# Editing a minibinder against a T9SS type A sorting domain

The site posed the problem of fitting helices against β-strands that mix flexible methionines and branched hydrophobic side chains with charged groups. Nonpolar surface had to be covered without leaving those charges stranded. The target was a T9SS type A sorting domain-containing protein from Flavobacterium, and the binder was a 73-residue minibinder.

Target sequence: MWARNAIPRYRVRMNNINKEELITNPTSFSLYPNPAVTAVTLSYSLELEGATLEIYDLTGRNITKKALSSADKEVTLSIDSYPAGMYMLVVKQADAMLWQHKLIIK

Starting binder: SDDDDDIIAIILHQMVREAAEELRRAEEGGDDDDEEREIYRSSFRTLKEQYPYRSRRNRASPELLRLLDEFLS

Backbone model:
């Protein structure tokens, strides 16, 4: 059953690239509630210097950019003016992408 | 930069694929959240309408378009 082994290995490798960013950075970031209605909170347990929170719509347009304070362990954003839909939330530091997550806005 | 735009597009494609698979599993499990399902469908429709094969890399994802069509049908 070599084809079965090859297929799982291939998907694990692709998933590891994306999940390894999430897995190797566990408990560093938490996003809630998701789905969100009027506000969403990003909680972070890492000391972040020069980090930013960015939200993109599905077309790749950056709609929000906010600096993250290393003194705080969370940030809350008002999203009640954003259309309902699927968004991507990204945490960057020095142009490196530290974390990304789907955000559903109701 | 140009590299950031490419990375964002790649991650957006991955996120849409994962969301479609998540929605499919929820429907197969017999539980449906009509509001969340409609948000997913609306978002996929918007992406399909505003995803005009902008770059050669983005254009090379017929599997994504097929997946979107399947969910929108």
């Amino acid at each position: 059953m070599w084809a079965r082994n090859a297929i799982p290995r291939y998907r694990v490798r692709m998933n590891n690239i994306n999940k390894e960013e999430l897995i190797t950075n566990p408990t560093s970031f938490s996003l809630y509630p998701n789905p969100a209605v009027t506000a969403v909170t990003l909680s972070y347990s890492l000391e972040l210097e020069g980090a930013t929170l960015e939200i993109y719509d599905l077309t790749g347009r950056n709609i929000t950019k906010k600096a993250l304070s290393s003194a705080d362990k969370e940030v809350t954003l008002s999203i009640d003016s954003y259309p309902a839909g699927m968004y991507m939330l990204v945490v960057k530091q020095a142009d490196a992408m530290l974390w990304q997550h789907k955000l559903i806005i109701k | 930069s140009d590299d950031d735009d490419d990375i964002i597009a790649i991650i957006l494609h991955q996120m849409v694929r994962e969301a479609a698979e998540e929605l499919r599993r929820a429907e197969e499990g017999g539980d449906d959240d009509d509001e969340e399902r409609e948000i997913y469908r609306s978002s996929f429709r918007t992406l399909k309408e505003q995803y005009p094969y902008r770059s050669r890399r983005n254009r090379a994802s017929p599997e994504l378009l097929r997946l979107l069509d399947e969910f929108l049908s």

All structures and effects on binding were computed, and none was measured. Initially, the binder's first helix lay across target Met86 and Met88, while its second reached target Ile104, Lys106 and Thr59. Each design was made from, and compared with, the best so far, called the working design. Edited residues always belong to the binder.

## 1. Phe44 to Trp

Phe44, in the second helix, rested against target Met86. With Trp in its place, predicted affinity showed no real departure from the working design.

Trp44 held no steady contact. The binder shifted, Ile8 leaving target Tyr56 and Met88 while Ile11 reached target Tyr56 and Val90. Repacking may have offset the losses, and the edit was not kept.

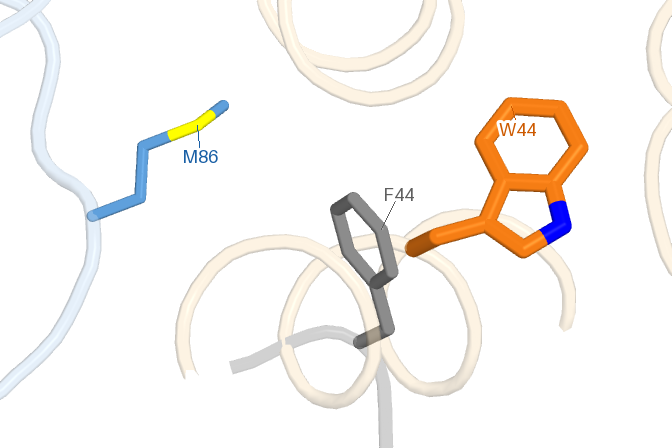
Phe44 to Trp near target Met86, with the old side chain in gray, the new one in orange and target residues in blue. Only one of the repeated predictions is pictured each time, with dashes for its possible hydrogen bonds; the description keeps to bonds found in a majority of the models.

## 2. Glu22 to Trp and Glu35 to Lys

Glu22, in the first helix, formed a salt bridge with target Lys102, and Glu35, in the second, formed one with target Lys106. With both replaced, the predicted affinity of the binder fell.

No reliable binding arrangement emerged. Removing both acids and bringing a positive charge toward target Lys106 probably spoiled the charge match, although the two effects could not be separated.

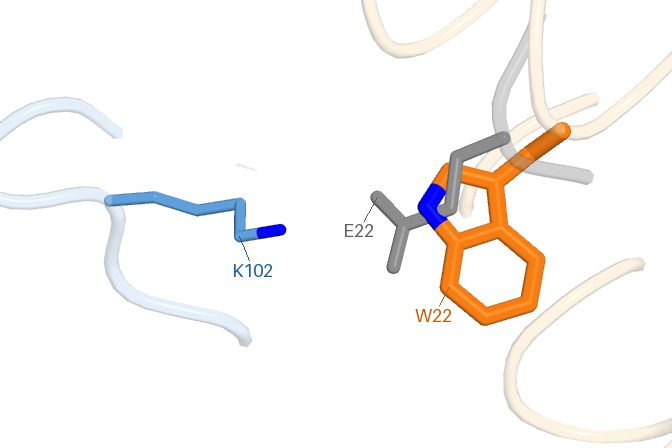
Glu22 to Trp beside target Lys102.

## 3. Ala9 to Ile and Glu49 to Pro

Neither Ala9, in the first helix, nor Glu49, in the second, held a steady contact with the target. Given these edits, the model expected essentially unaltered binding.

Ile9 only grazed target Thr59 and Gly60, and Pro49 found no lasting partner. Both positions appeared peripheral, and the working design was retained.

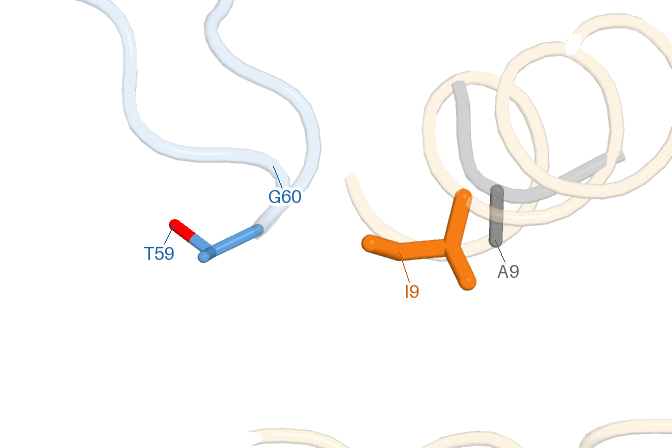
Ala9 to Ile near target Thr59 and Gly60.

## 4. Ser43 to Arg

Ser43, in the second helix, hydrogen-bonded to the backbone of target Met86. The Arg variant was predicted to be a looser binder than the working design.

It could not be placed on the target with confidence. Serine brings a hydroxyl close to a neighboring backbone in very little space, and the long, charged arginine probably could not fit there.

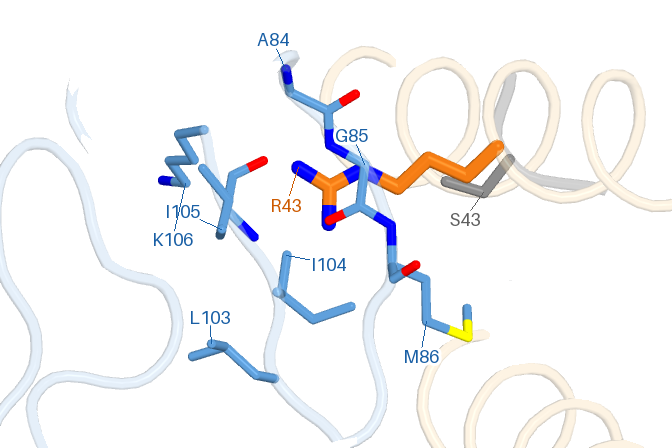
Ser43 to Arg, laid onto the earlier design's pose, beside target Gly85, Met86 and Ile104.

## 5. Glu21 to Leu and Ser43 to His

Glu21, in the first helix, had no steady partner on the target, whereas Ser43 made the backbone hydrogen bond to target Met86. Together, the edits seemed to diminish predicted affinity.

The modelled complex was again uncertain. Histidine can form hydrogen bonds, but its ring may have been too bulky here, as arginine seemed to be. A contribution from Leu21 could not be excluded.

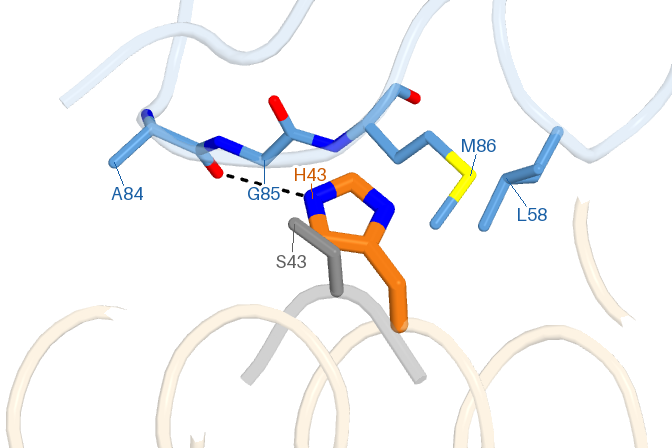
Ser43 to His near target Leu58, Gly85 and Met86.

## 6. Leu12 to Trp and Ser43 to Pro

Leu12, in the first helix, lay against target Leu58 and Met88, and Ser43 bonded to the target backbone. Predicted affinity for this pair showed a decline from the working design.

The model settled on no dependable pose. Proline lacks serine's hydroxyl and can distort a helix, while tryptophan needs more room than leucine, so either could have been responsible.

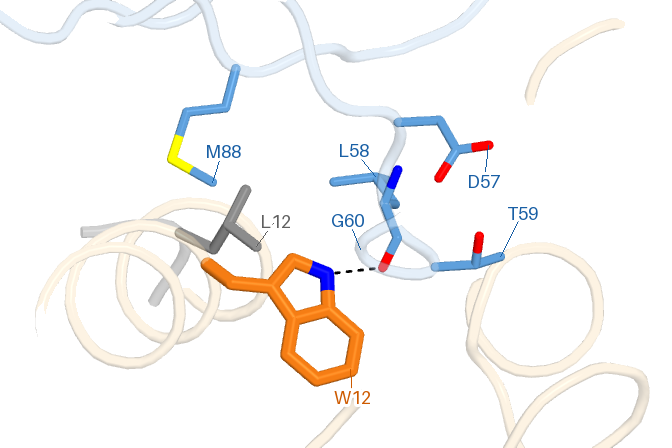
Leu12 to Trp near target Leu58 and Met88.

## 7. Glu36 to Asp

Glu36, in the second helix, only brushed target Pro35. With the shorter acid, computed affinity stayed about where it was.

Asp36 made a similarly faint contact, now with target Lys106. Keeping the charge at a marginal position apparently changed little, and the edit was not carried forward.

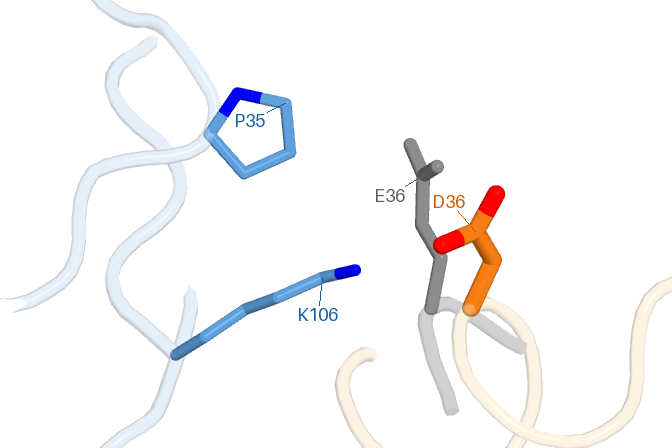
Glu36 to Asp near target Pro35 and Lys106.

## 8. Leu12 to Glu

This edit put a charge where Leu12 had met the nonpolar side chains of target Leu58 and Met88. Given Glu12, the model expected binding to be largely unaltered.

Glu12 had no steady contact, and in a shifted pose binder Arg54 hydrogen-bonded to the backbone of target Leu58. That bond may have compensated, so the leucine's packing appeared dispensable at this stage. Leu12 stayed in the working design.

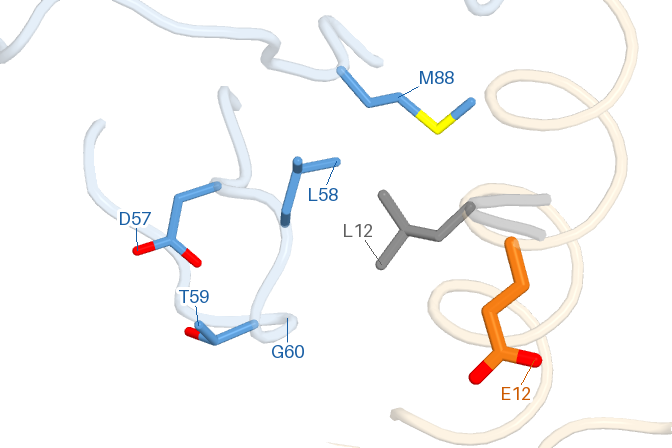
Leu12 to Glu near target Leu58 and Met88.

## 9. Tyr40 to Asp and Gln50 to His

In the second helix, Tyr40 covered target Met86 and Ile104 and hydrogen-bonded to target Lys102, while Gln50 touched target Thr59. The resulting binder was predicted to hold the target more loosely than the working design.

Its placement was unreliable. Aspartate could complement a lysine but could hardly replace an aromatic ring's nonpolar surface. That was a plausible cause, although His50 was not tested separately.

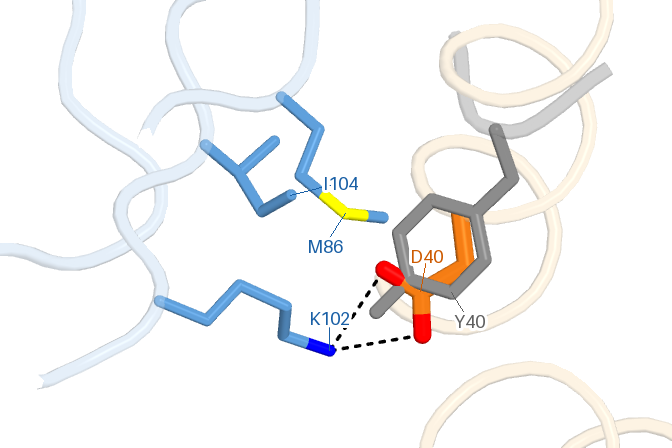
Tyr40 to Asp near target Met86, Lys102 and Ile104.

## 10. Ile8 to Met

Ile8, in the first helix, sat against target Tyr56 and Met88. Methionine seemed to leave predicted affinity intact.

Met8 kept both partners, though the pose moved and binder Tyr40 lost its hydrogen bond to target Lys102. The patch apparently accepted either a branched or a flexible hydrophobic side chain. Ile8 was retained.

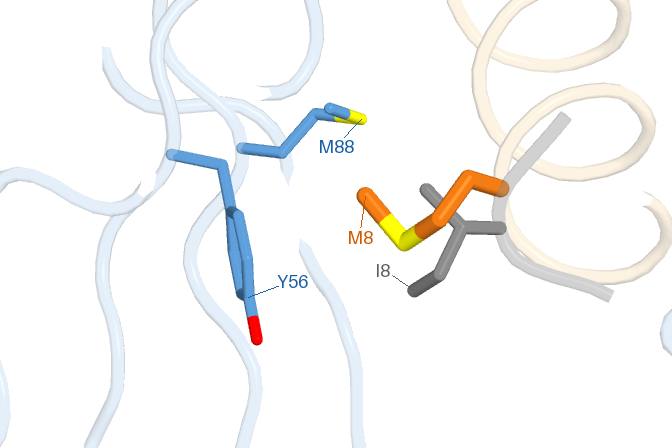
Ile8 to Met beside target Tyr56 and Met88, with the old binder laid onto the new pose.

## 11. Ile11 to Val and Asp33 to Trp

Ile11, in the first helix, contacted target Met88, Met97 and Gln100, while Asp33, in a loop, skimmed target Lys106. Predicted affinity did not depart appreciably from that of the working design.

The smaller Val11 no longer reached target Met97, and Trp33 had no steady partner. As the binder shifted, it gained contacts with target Leu58 and Thr59 but lost some with target Met86 and Lys102. These changes may have balanced, and neither edit was kept.

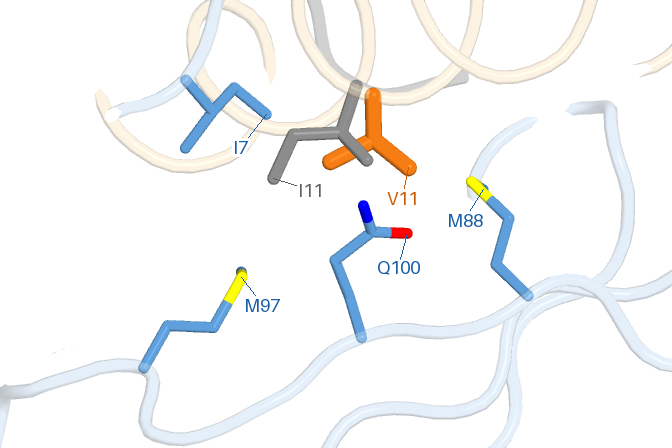
Ile11 to Val near target Met88, Met97 and Gln100.

## 12. Arg54 to Gln

Arg54, in the loop after the second helix, lightly touched target Thr59. With glutamine there, predicted affinity rose.

Gln54 touched the same residue just as lightly, so the contacts did not explain the gain. This variant became the working design.

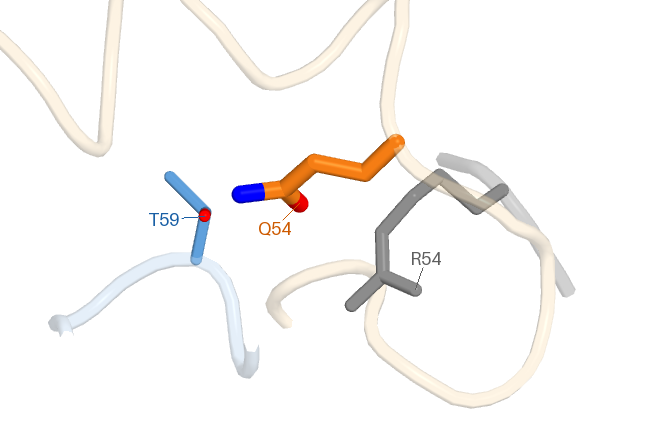
Arg54 to Gln beside target Thr59, with the old binder laid onto the new pose.

## 13. Met15 to Leu and Phe44 to Leu

Met15, in the first helix, lay against target Met86, Met88 and Lys102, and Phe44 also touched target Met86. Given leucine at both positions, the model expected diminished binding.

No well-defined complex was obtained. Changing two side chains around the same target methionine may have disturbed the packing, but this design alone could not assign the loss to either.

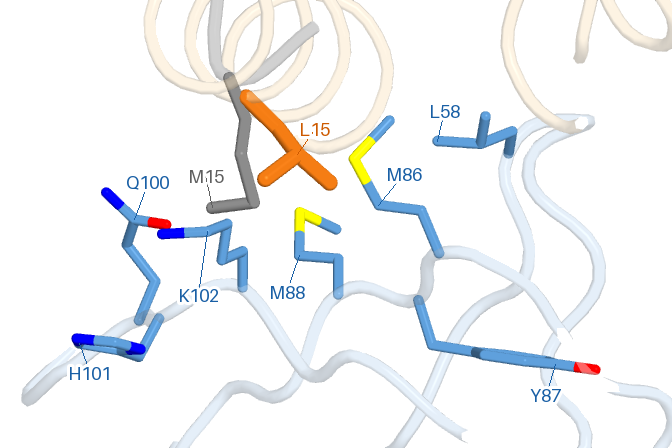
Met15 to Leu near target Met86, Met88 and Lys102.

## 14. Ile11 to Leu and Met15 to Leu

Ile11 and Met15, a helical turn apart, shared target Met88. Ile11 also reached target Met97 and Gln100, and Met15 reached target Met86 and Lys102. The double variant was predicted to be a tighter binder than the working design.

Leu11 gave up target Met97, Leu15 kept the methionine's partners, and binder Ala19 gained contact with target Lys102. Leucine favors helices and may have presented a better-fitting surface, though neither edit was isolated. The result also suggested that the loss in design 13 involved Leu44, alone or combined with Leu15. Both Leu11 and Leu15 were carried forward.

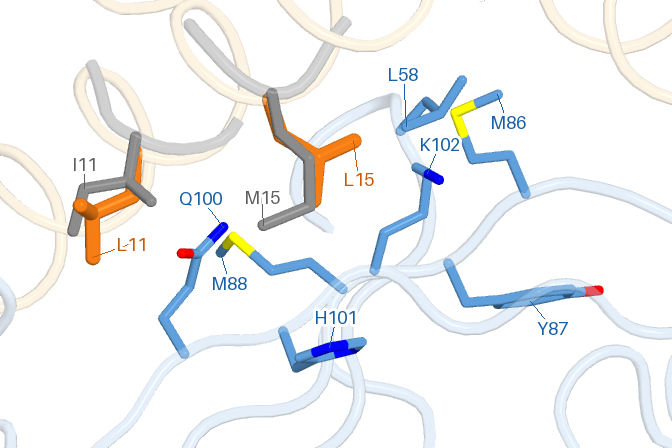
Met15 to Leu and Ile11 to Leu near target Met86, Met88, Gln100 and Lys102, with the old binder laid onto the new pose.

## 15. Asp4 to Glu and Ala19 to Ser

In the working design's first helix, Asp4 formed a salt bridge with target Lys92, and Ala19 touched target Met86 and Lys102. The edits seemed to enhance predicted affinity greatly.

The pose shifted. Ser19 stayed against target Met86 and hydrogen-bonded to target Lys102. Glu4 exchanged the salt bridge for packing against target Asp95 and Met97, despite sharing the aspartate's charge. The added hydroxyl and the longer acid could each have helped, and this pair became part of the working design.

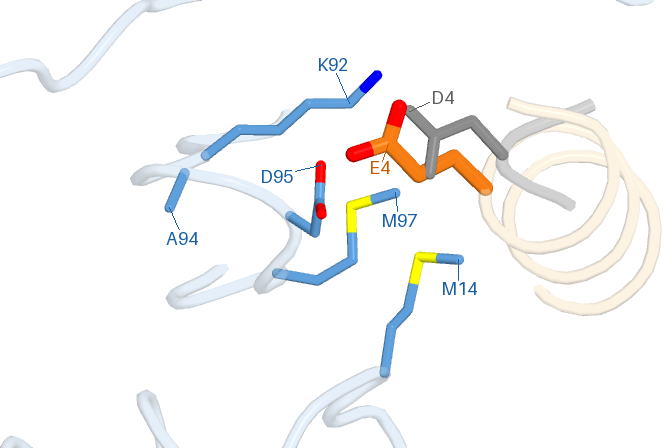
Asp4 to Glu near target Lys92, Asp95 and Met97.

## 16. Leu12 to Trp and Glu36 to Val

Leu12 rested on target Leu58 and Met88, while Glu36 grazed target Pro35 and Ile104. Predicted affinity showed a steep decline from the working design.

Trp12 spread across target Asp57, Leu58, Met86, Tyr87 and Met88 and hydrogen-bonded to the Asp57 backbone. Val36 packed against target Pro35. However, the binder moved, drawing Val16 off target Leu58 and Ser19 off target Met86. The large ring may have gained its contacts at its neighbors' expense.

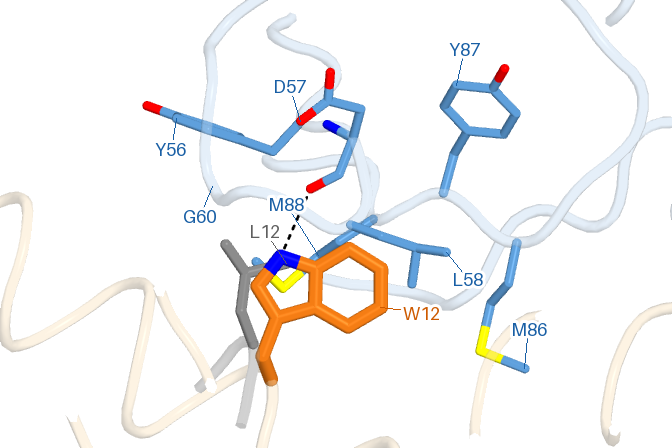
Leu12 to Trp among target Asp57, Leu58, Met86, Tyr87 and Met88.

## 17. Ile7 to Arg and Tyr40 to Glu

Ile7, in the first helix, lay against target Met14 and Met97. Tyr40 covered target Met86 and Ile104 and bonded to target Lys102. With these edits, predicted affinity fell sharply.

Arg7 traded the methionines for a hydrogen bond to the backbone of target Asp95. Glu40 kept the tyrosine's partners and formed a salt bridge with target Lys102, while binder Glu4 paired with target Lys92 but neared another target acid. The new polar bonds probably failed to repay the loss of hydrophobic bulk at one or both positions.

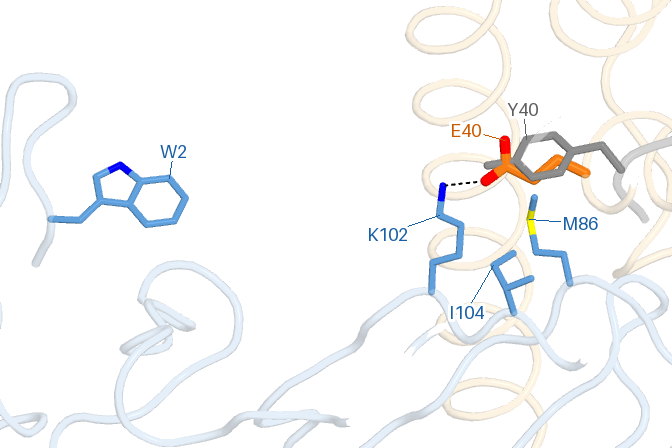
Tyr40 to Glu beside target Met86, Lys102 and Ile104.

## 18. Leu12 to Trp and Asp32 to Gly

Leu12 contacted target Leu58 and Met88, whereas Asp32, in the loop between the helices, had no steady partner. Given this pair, the model expected greatly diminished binding.

Trp12 made the same contacts as in design 16, and Gly32 made no lasting ones. In the shifted pose, binder Ile8 left target Met97 and Leu15 left target Met86, although Glu4 gained bonds to target Tyr56 and Lys92. Displacement by the ring was again plausible, though glycine could also have loosened the loop.

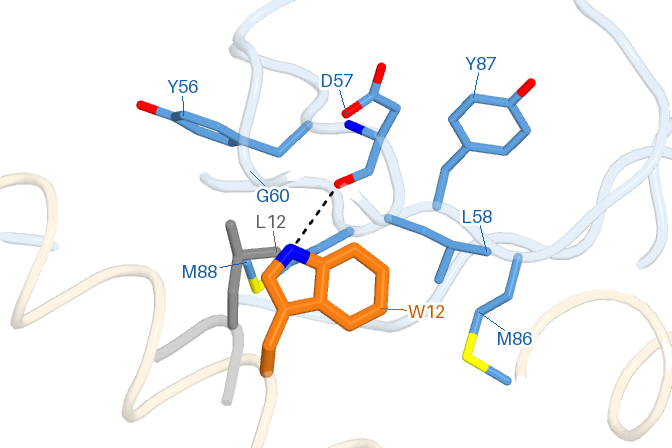
Leu12 to Trp near target Asp57, Leu58, Met86 and Met88.

## 19. Asp6 to Lys and Leu12 to Trp

Asp6, early in the first helix, held no steady contact, and Leu12 touched target Leu58 and Met88. This variant was predicted to be a far looser binder than the working design.

Lys6 found no stable partner. Trp12 lay against target Leu58, Met86, Tyr87 and Met88, and the shift again separated binder Val16 from target Leu58 and Ser19 from target Met86. Tryptophan was never tested alone here, but losses alongside different companion edits pointed to its bulk.

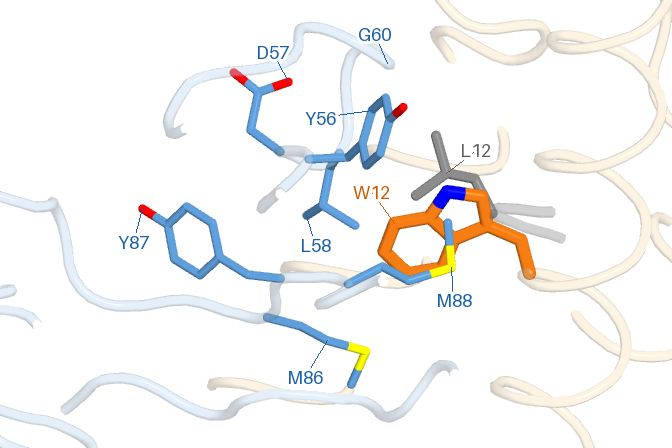
Leu12 to Trp beside target Leu58, Met86, Tyr87 and Met88.

## The best design and the target's preferences

Design 15 was the best overall, combining Arg54 to Gln, Ile11 to Leu, Met15 to Leu, Asp4 to Glu and Ala19 to Ser. Its interface was modelled with confidence, and its predicted binding was far better than that of the starting binder.

Final binder: SDDEDDIIAILLHQLVRESAEELRRAEEGGDDDDEEREIYRSSFRTLKEQYPYQSRRNRASPELLRLLDEFLS

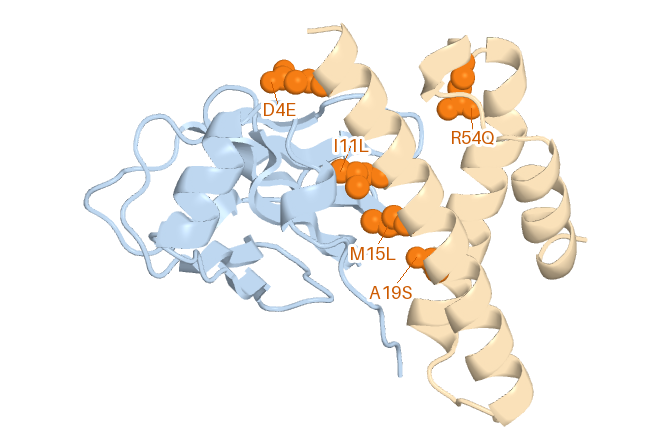
The whole final complex, with the target in pale blue, the binder in pale orange and the side chains that differ from the start as orange spheres.

The predictions favored medium-sized hydrophobic side chains along the first helix. Binder Ile7, Ile8, Leu11, Leu12, Leu15 and Val16 together covered the target surface formed by Tyr56, Leu58, Met86, Met88 and Met97, with Glu4 packed at one end. In the second helix, Ile39 and the aromatic Tyr40 covered target Ile104, and a small hydroxyl side chain at position 43 met the backbone of target Met86.

Around this core, the favored design placed polar partners by the target's lysines: Ser19, Glu22 and Tyr40 for Lys102, and Glu35 for Lys106. Glutamine was preferred to arginine at binder position 54, near target Thr59.

The clearest things to avoid were bulk at binder position 43 and tryptophan at position 12. On evidence from paired edits, the predictions also disfavored an acid in place of Tyr40 and the loss of both lysine-facing glutamates. Additional contacts did not improve predicted binding when they came with displacement of the surrounding helix.